Scientist: What surface does this antibody Fv cover on its target, a kinesin light chain-like protein from Paramuricea clavata?

The target sequence, possibly a single domain, is: MNDYKSALESHQHALQIRLKLFGEDHSDTAANYDNIGDTQHEMKDYKSALESKQKALQIRLKLFEEGHSDTATVEVMTAFQLHNT

The starting design is: VH: EVQLQESGPSLVKPSQTLSLTCSVTGDSITKHVWSWIRKFPGNKLEYMGYIFRDGDTLYHPSLKSRISITRDTSKNQYYLQLNSVTTEDTATYYCARSDGEYWGQGTSVTVSS VL: DIVLTQSPATLSVTPGDSVSLSCRASQSVFDGLHWYQQKSHESPRLLIKYVSTLDSGIPSRFSGSGSGTDFTLSINSVETEDFGMYFCQQSMQLIATFGGGTKLEIK

Predicted starting complex, target first:
């Protein structure tokens, strides 16, 4: 059974905790926005999915500029740089 | 590099107040959420509470009447105060960043008459 | 509070053995399950976050799996430096809880 509404609620709950404990500028928070976006995409809410994915990207760009990048952030930034040349 | 170090007494008498300091170097304490954790004899770990970036706090419900976490941003330190201790408060106390990536060495505290 | 039950309490193994450690949650913690190692006289060290993501610098012989309420930490070919305590921790509540730990010891 694909219960995307329940999965979305779980990811949103986790996001509230990560925002409180880690803040917006953390790789785990960015990953949480990605998960929200993936779930919204499966629910066919493509506008919300894009907004969530853009939020994750914004956080990763900021972490990359500050030198606090994990491997996932570096991979996204490398792909972004190659795509926009 | 971020480093944390606990300091304070190793022995406290019952009914007294346990006071510990966490000294942080390598980043500003106002940029993160910081915690106190303790490990009891028998290896049980317990989050005691947090101090948030704005100075607000959240405490474990079982400790809420006895615990205070504060900070001094000019010294880059945050503090634990645990009132009315009993022998059940004997533990190793750790300070840590809330994401679990940086911990102090831990300080052993015995509560004994 | 969410209770995390770890089993077994103690594992006695020879270096080179592969092992699995169990963590069970009293209610679903979704993907908010993490693993810590604590060696004698050291502070806890984050190994795995969000079920299966290795923290930076953690050797690839460590892996995590599971979902919902049942989680496993696996160590492929235990090394002498791996002996110590292992704790699971949930992060689906603001005040997180730890499991009771599993002691990994030399046989």
């Amino acid at each position: 059974m694909n219960d995307y509404k329940s999965a979305l609620e779980s990811h949103q709950h986790a996001l509230q905790i990560r925002l409180k404990l880690f803040g917006e500028d953390h790789s785990d928070t960015a990953a949480n926005y990605d998960n929200i976006g993936d779930t919204q995409h499966e629910m066919k809410d493509y506008k919300s999915a894009l907004e969530s994915k853009q939020k994750a990207l914004q956080i990763r760009l900021k972490l990359f500029e500050e030198g606090h990048s994990d491997t996932a952030t570096v991979e996204v930034m490398t792909a972004f740089q190659l795509h926009n040349t | 590099e971020v480093q944390l170090q606990e300091s304070g007494p190793s022995l406290v008498k019952p009914s007294q107040t346990l006071s510990l300091t966490c000294s942080v170097t390598g980043d500003s304490i106002t940029k993160h959420v910081w915690s106190w954790i303790r490990k009891f004899p028998g290896n049980k770990l317990e989050y005691m509470g947090y101090i948030f970036r704005d100075g607000d706090t959240l405490y474990h419900p079982s400790l809420k009447s006895r615990i205070s976490i504060t900070r001094d941003t000019s010294k880059n330190q945050y503090y634990l105060q645990l009132n009315s201790v009993t022998t059940e408060d004997t533990a190793t106390y750790y300070c840590a960043r809330s994401d679990g990536e940086y911990w102090g060495q831990g300080t052993s505290v015995t509560v004994s008459s | 509070d969410i209770v995390l039950t770890q089993s077994p309490a103690t594992l006695s193994v020879t270096p080179g053995d592969s092992v699995s450690l169990s963590c069970r949650a009293s209610q679903s913690v979704f993907d908010g399950l993490h693993w810590y190692q604590q060696k004698s006289h050291e502070s806890p060290r984050l190994l795995i976050k969000y079920v299966s993501t290795l923290d930076s610098g953690i050797p690839s012989r460590f892996s995590g799996s599971g979902s919902g309420t049942d989680f496993t930490l696996s160590i492929n070919s235990v090394e002498t430096e791996d002996f110590g305590m292992y704790f699971c921790q949930q992060s689906m509540q603001l005040i997180a809880t730890f499991g009771g730990g599993t002691k990994l010891e030399i046989k």

Colleague: It covers a helix and the loop that follows. None of these binders has been made or assayed, so structures and binding effects alike are predictions. Binder residues carry HC or LC for heavy or light chain, numbered sequentially along each; unprefixed residues are the target's.

Hydrophobic L21 meets HC V33, HC Y50, HC F52 and LC L94. Nearby, LC D31 forms a salt bridge with R18, and LC K49 another with D28.

Scientist: What happens with HC F52Y + LC D31Q + LC L94N?

Colleague: It is predicted to bind far worse. No reliable pose emerges, so I can only infer why: glutamine removes the charge facing R18, and asparagine puts a polar group where leucine covered I17, K20 and L21. The start remains the working design, which changes only when a step ranks better.

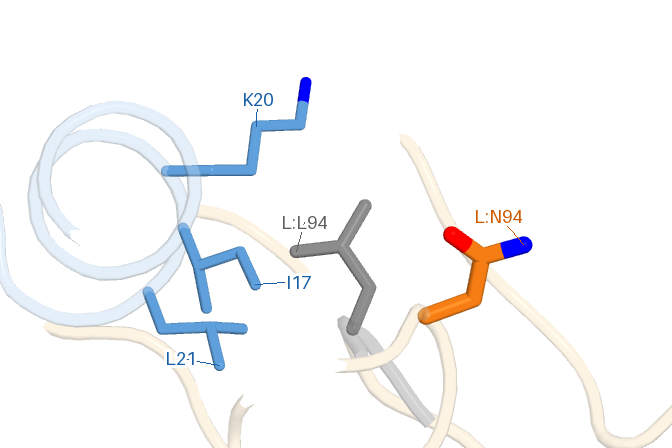
LC L94N is overlaid on the earlier pose near I17, K20 and L21, with the old side chain gray, the new one orange and target residues blue. Dashes in these pictures mark polar contacts in a single prediction; the discussion ignores those that don't recur across predictions.

Scientist: And HC V33S + HC R53L + LC Q93E?

Colleague: That ranks better and becomes the working design. In CDR-H1, HC S33 keeps valine's contact with L21 and adds a hydrogen bond to its backbone. In CDR-H2, leucine rests against F22, which arginine only grazed, while HC D54 and HC D56 gain salt bridges to K20. LC E93, like the glutamine, hardly reaches I17. The gains seem to outweigh lost hydrogen bonds from HC S98 to L21 and LC Y50 to R18, though no single substitution can take the credit.

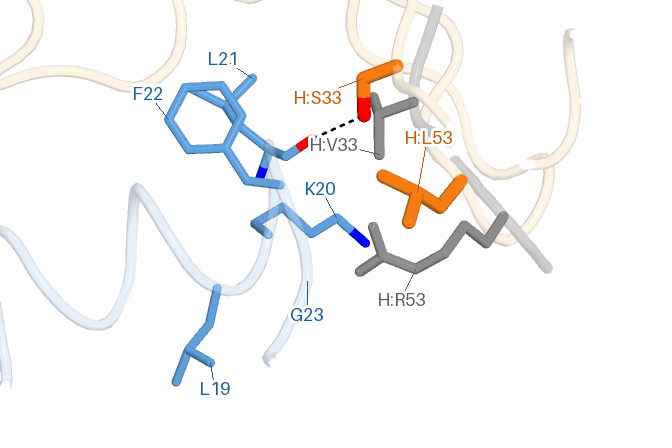
HC R53L and HC V33S are shown beside target residues L19 through G23.

Scientist: How does HC L53Y + HC D99S + LC D31E + LC M92F compare?

Colleague: The modelled interaction gets weaker. Tyrosine bonds to the L19 backbone, glutamate keeps the R18 bridge and reaches N35, and phenylalanine lies against H13. But both substituted HC positions let go of F22, although HC S98 now touches it, and HC E101 approaches the like-charged D28. Those costs may outweigh the new bonds.

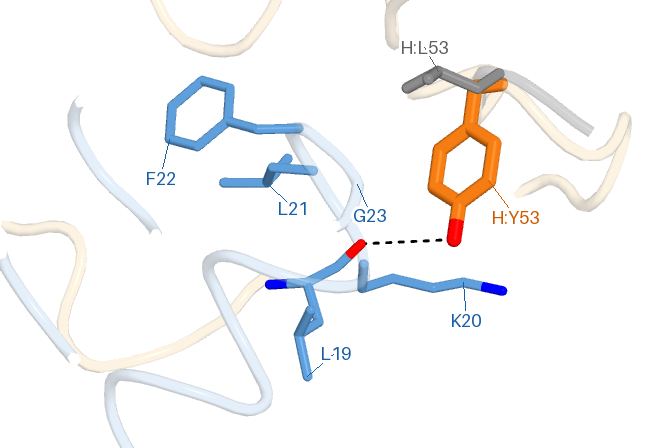
HC L53Y appears with L19, K20, F22 and G23.

Scientist: What about HC S33P + HC F52V + HC D56E?

Colleague: It is a much poorer predicted binder. Proline touches L21 and F22 but cannot donate serine's hydrogen bond, and valine loses phenylalanine's reach to K20. HC E56 still pairs with K20, yet the HC D54 and LC K49 salt bridges disappear. Lost polar anchoring is a plausible cause.

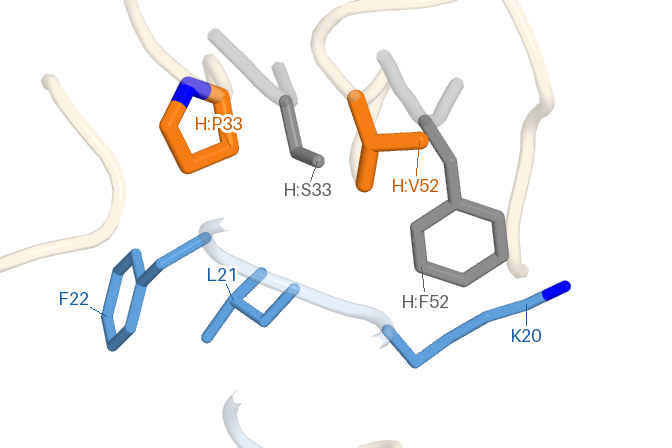
HC S33P and HC F52V are drawn against K20, L21 and F22.

Scientist: What does LC S91Q do alone?

Colleague: It is predicted to bind better, and it is carried forward. This CDR-L3 serine only brushed I17; the longer glutamine reaches L21, and neighboring LC M92 gains contact with H13. Even a polar side chain can supply packing, which probably explains the gain.

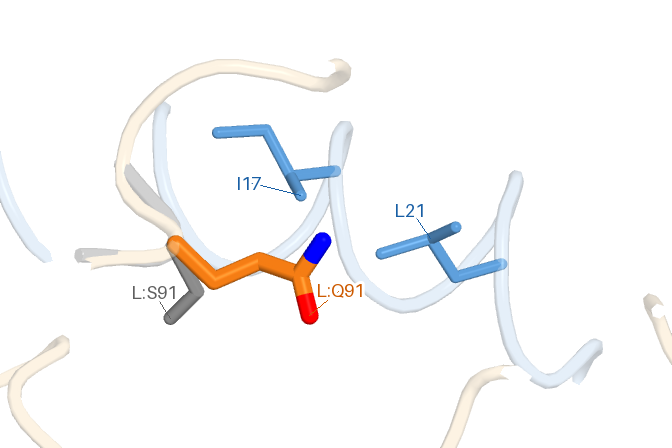
LC S91Q is shown with I17 and L21.

Scientist: And HC S33N + LC F30W + LC L94P?

Colleague: This ranks far worse, with no dependable pose. Asparagine might crowd the L21 backbone, tryptophan enlarges the ring beside S10 and H11, and proline constrains CDR-L3 where leucine met I17 and K20. Any could be responsible.

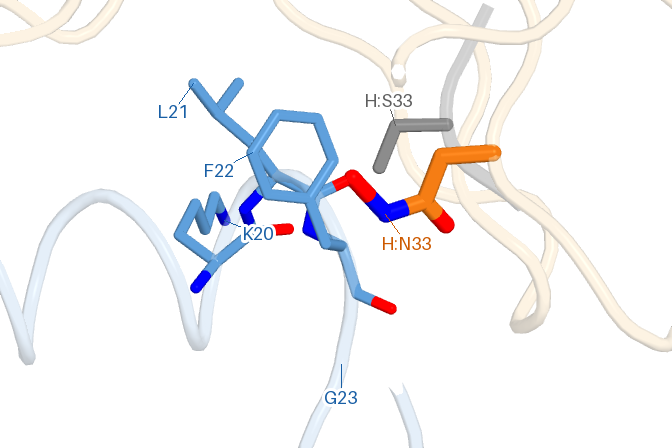
HC S33N appears beside target residues K20 through G23.

Scientist: How does HC S33Y + HC D56K + LC F30L + LC D31N fare?

Colleague: Predicted binding is much worse, and the binder cannot be placed confidently. Acidic partners of K20 and R18 are removed, one becoming a potentially repulsive lysine, while a bulky ring replaces the small serine at L21. Leucine's effect near S10 and H11 cannot be separated out.

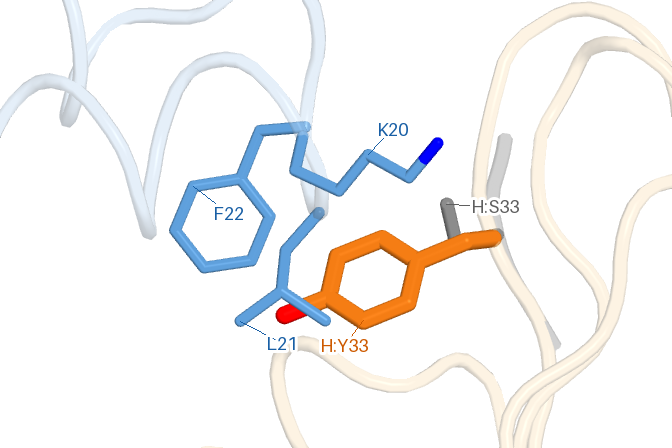
HC S33Y is overlaid on the earlier pose beside K20, L21 and F22.

Scientist: What about LC D31W by itself?

Colleague: The modelled interaction gets far weaker. In CDR-L1, tryptophan lies against A14 and R18 but gives up the salt bridge, and LC M92 loses its packing with H13 and A14. LC Y50 regains its bond to R18 and LC L94 its contact with L21, apparently without compensating. This suggests R18 is better served by charge than by bulk.

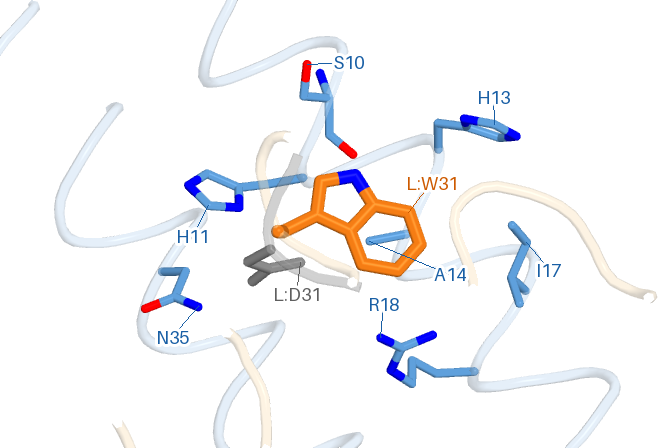
LC D31W is drawn among target residues including H13, A14, R18 and N35.

Scientist: What comes of HC F52E + HC D99Y?

Colleague: It ranks worse. Glutamate pairs with K20, but HC D54 and HC D56 stop doing so, and phenylalanine's packing against K20 and L21 is gone. The new acid seems merely to displace existing partners. In CDR-H3, tyrosine keeps F22 contact and hydrogen-bonds to D28 instead of H26, while HC E101 takes over H26, unfavorably close to D28.

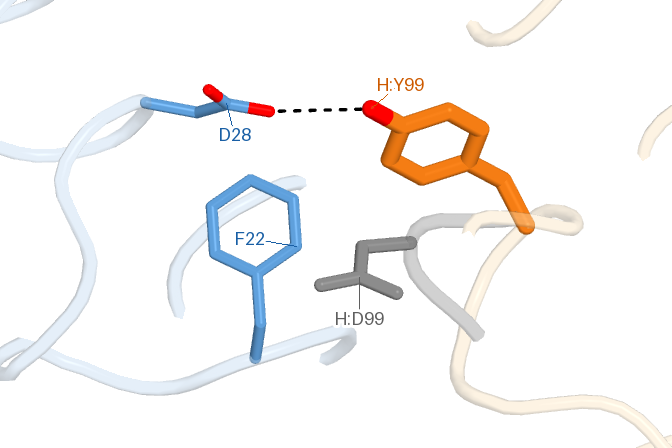
HC D99Y appears with F22 and D28, the old binder overlaid on the new pose.

Scientist: And HC S33E + HC L53M + HC D54Q + LC D31W?

Colleague: That is a far poorer predicted binder, without a trustworthy pose. It repeats the tryptophan that hurt alone, neutralizes a K20 partner, and alters side chains touching L21 and F22, so several losses may combine.

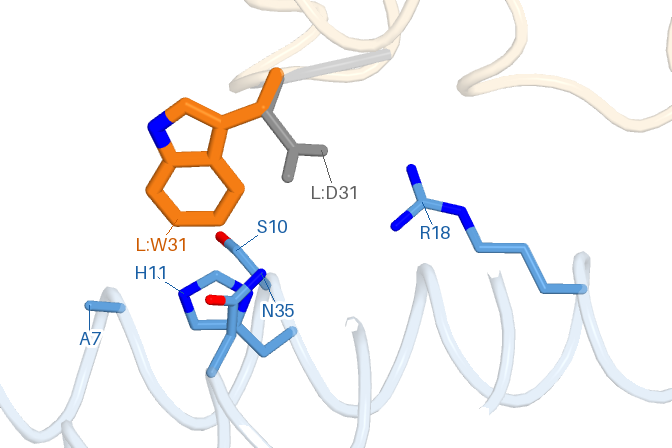
LC D31W is overlaid on the earlier pose near S10, H11, R18 and N35.

Scientist: How about HC L53N + HC E101D + LC L94I + LC A96P?

Colleague: It ranks much worse, and its placement is uncertain. Asparagine is a less natural partner for F22 than leucine, and isoleucine changes the shape facing I17 and K20. HC E101 and LC A96 had no stable target contact, so their substitutions might act through loop shape.

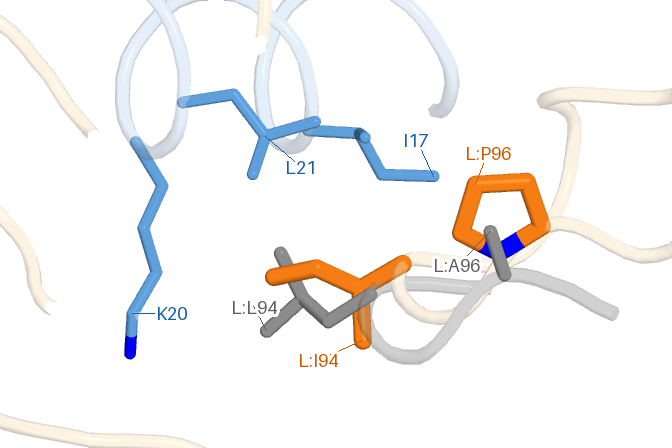
LC L94I and LC A96P are shown with I17, K20 and L21.

Scientist: What follows from HC Y50G + HC D99E?

Colleague: The modelled interaction gets stronger, and both join the working design. Glycine gives up tyrosine's contact with L21, but LC L94 now reaches that residue. Glutamate keeps aspartate's F22 packing and H26 hydrogen bond. Removing the ring may let L21 settle differently, or the longer acid may fit more comfortably; this step cannot distinguish them.

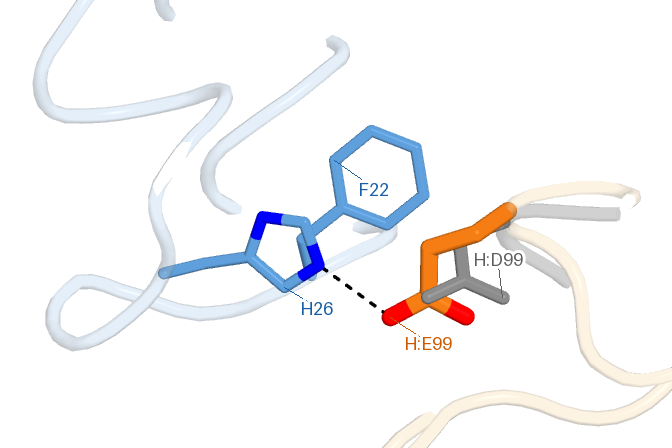
HC D99E is drawn beside F22 and H26.

Scientist: And HC F52L + HC L58I + HC S98A + LC F30G?

Colleague: It is a better predicted binder, so all four are kept. The contacts don't explain why. HC L52 retains K20 but loses L21, HC I58 stays off the target, HC A98 remains marginal near F22, and LC G30 gives up the packing against S10 and H11. Neither phenylalanine appears essential here.

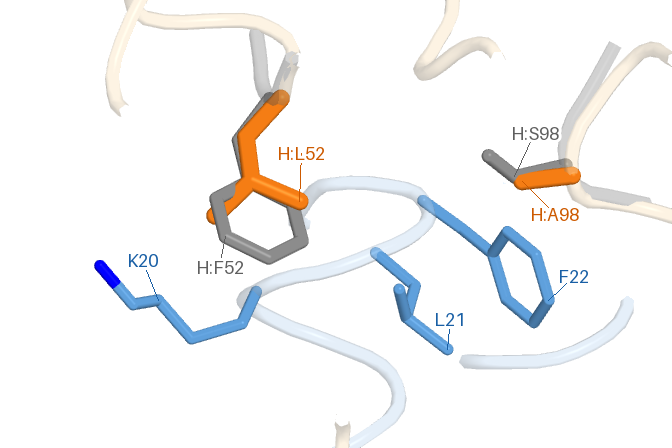
HC F52L and HC S98A appear with K20, L21 and F22.

Scientist: What does HC S33V + HC L52F + LC G30F + LC Q91T give?

Colleague: It is predicted to bind far worse. The restored rings touch K20, S10 and H11, but valine cannot hydrogen-bond to the L21 backbone, and threonine falls short of L21. HC L53 and HC E99 also lose F22, and HC E101 replaces HC E99 at H26, close to D28. The hold on the helix end seems to loosen.

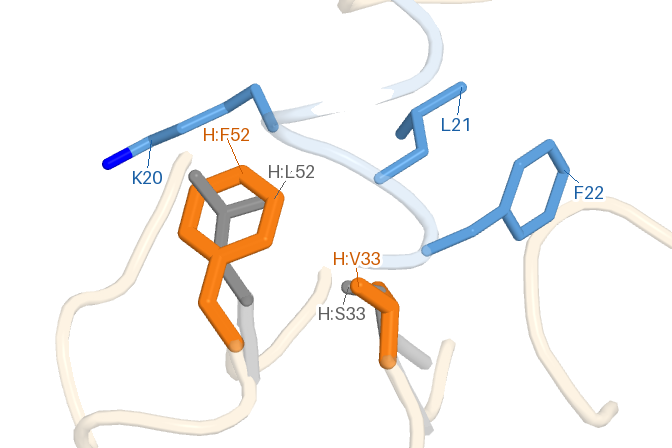
HC S33V and HC L52F are shown against K20, L21 and F22.

Scientist: And HC S33V + HC L53S?

Colleague: That ranks far worse. Valine still touches L21 but lacks the backbone bond, and HC S53 no longer reaches F22. With no other contact changes, at least one of these interactions probably matters greatly.

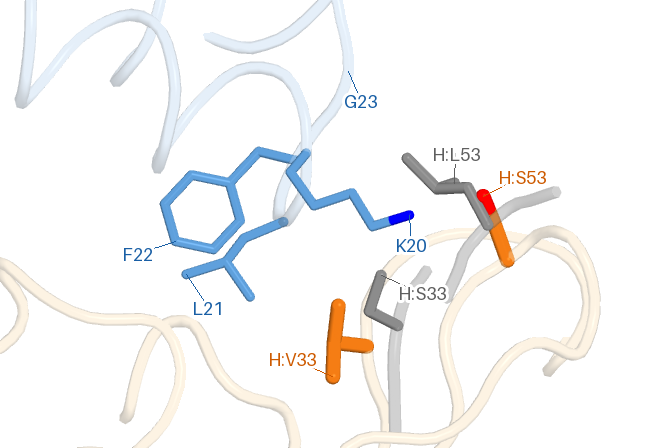
HC S33V and HC L53S are drawn beside target residues K20 through G23.

Scientist: What about HC S33D alone?

Colleague: The modelled interaction becomes much weaker, and no reliable pose remains. Serine's hydroxyl can donate a hydrogen bond to a backbone carbonyl; charged aspartate cannot, and would be costly to bury against L21. That is an inference, but the loss does trace to this one position.

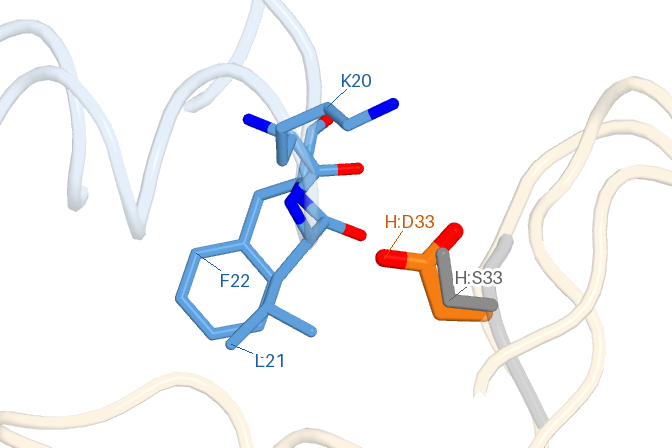
HC S33D is overlaid on the earlier pose near K20, L21 and F22.

Scientist: How does LC G30T + LC Y50F do?

Colleague: It is a poorer predicted binder. Threonine and LC M92 gain contact with S10. In CDR-L2, phenylalanine still lies against R18 and D28 but lacks the hydroxyl that bonded to D28. That is the likeliest cost, though threonine may contribute.

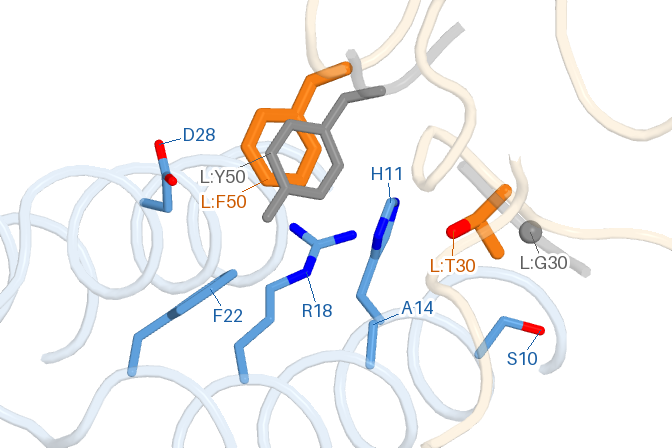
LC Y50F and LC G30T appear with target residues including S10, R18 and D28.

Scientist: And HC S33D + HC L52T + LC E93Q?

Colleague: It ranks far worse, with no pose to rely on. HC S33D was damaging alone and may suffice to explain it. The effects of shortening the leucine beside K20 and neutralizing LC E93, which by now hydrogen-bonds to H13, remain unresolved.

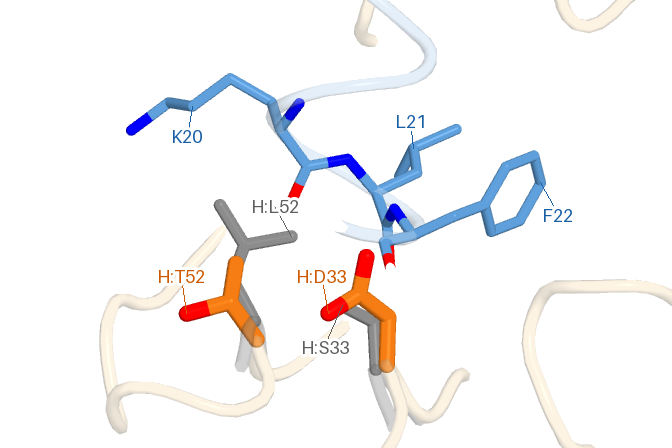
HC S33D and HC L52T are overlaid on the earlier pose beside K20, L21 and F22.

Scientist: Which design comes out best overall?

Colleague: The working design carrying HC V33S + HC Y50G + HC F52L + HC R53L + HC L58I + HC S98A + HC D99E + LC F30G + LC S91Q + LC Q93E. It ranks far better than the start, and its interface is confidently predicted.

Its sequence is: VH: EVQLQESGPSLVKPSQTLSLTCSVTGDSITKHSWSWIRKFPGNKLEYMGGILLDGDTIYHPSLKSRISITRDTSKNQYYLQLNSVTTEDTATYYCARAEGEYWGQGTSVTVSS VL: DIVLTQSPATLSVTPGDSVSLSCRASQSVGDGLHWYQQKSHESPRLLIKYVSTLDSGIPSRFSGSGSGTDFTLSINSVETEDFGMYFCQQQMELIATFGGGTKLEIK

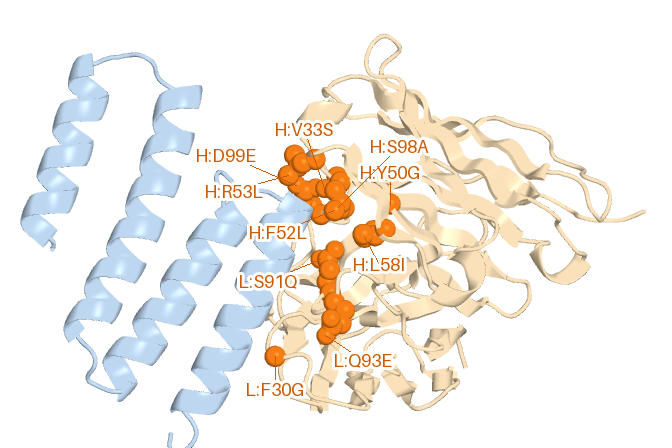
The whole final complex shows the target in pale blue and the binder in pale orange, with side chains that differ from the start as orange spheres.

Scientist: So what does this target want from a binder?

Colleague: The predictions favor a close fit around the hydrophobic helix end. Small HC S33 hydrogen-bonds to the L21 backbone, LC Q91 is long enough to reach L21, and leucines supply packing: HC L52 against K20, HC L53 against F22, and LC L94 against I17 and L21.

Around that center they favor complementary charges, with LC D31 facing R18, HC D56 facing K20 and framework LC K49 facing D28. Hydrogen bonds complete the rim: HC E99 to H26, LC Y50 to D28, LC D31 to N35, and both LC E93 and the LC M92 backbone to H13.

The clearest things to avoid are aspartate at HC 33 and tryptophan at LC 31, each unfavorable alone. Every step replacing HC S33 or HC L53 ranks worse, though nearly always with other substitutions alongside. Rings at HC 50, HC 52 and LC 30 appear dispensable, so the predictions favor well-placed hydrogen bonds, paired charges and modest hydrophobic side chains over added bulk.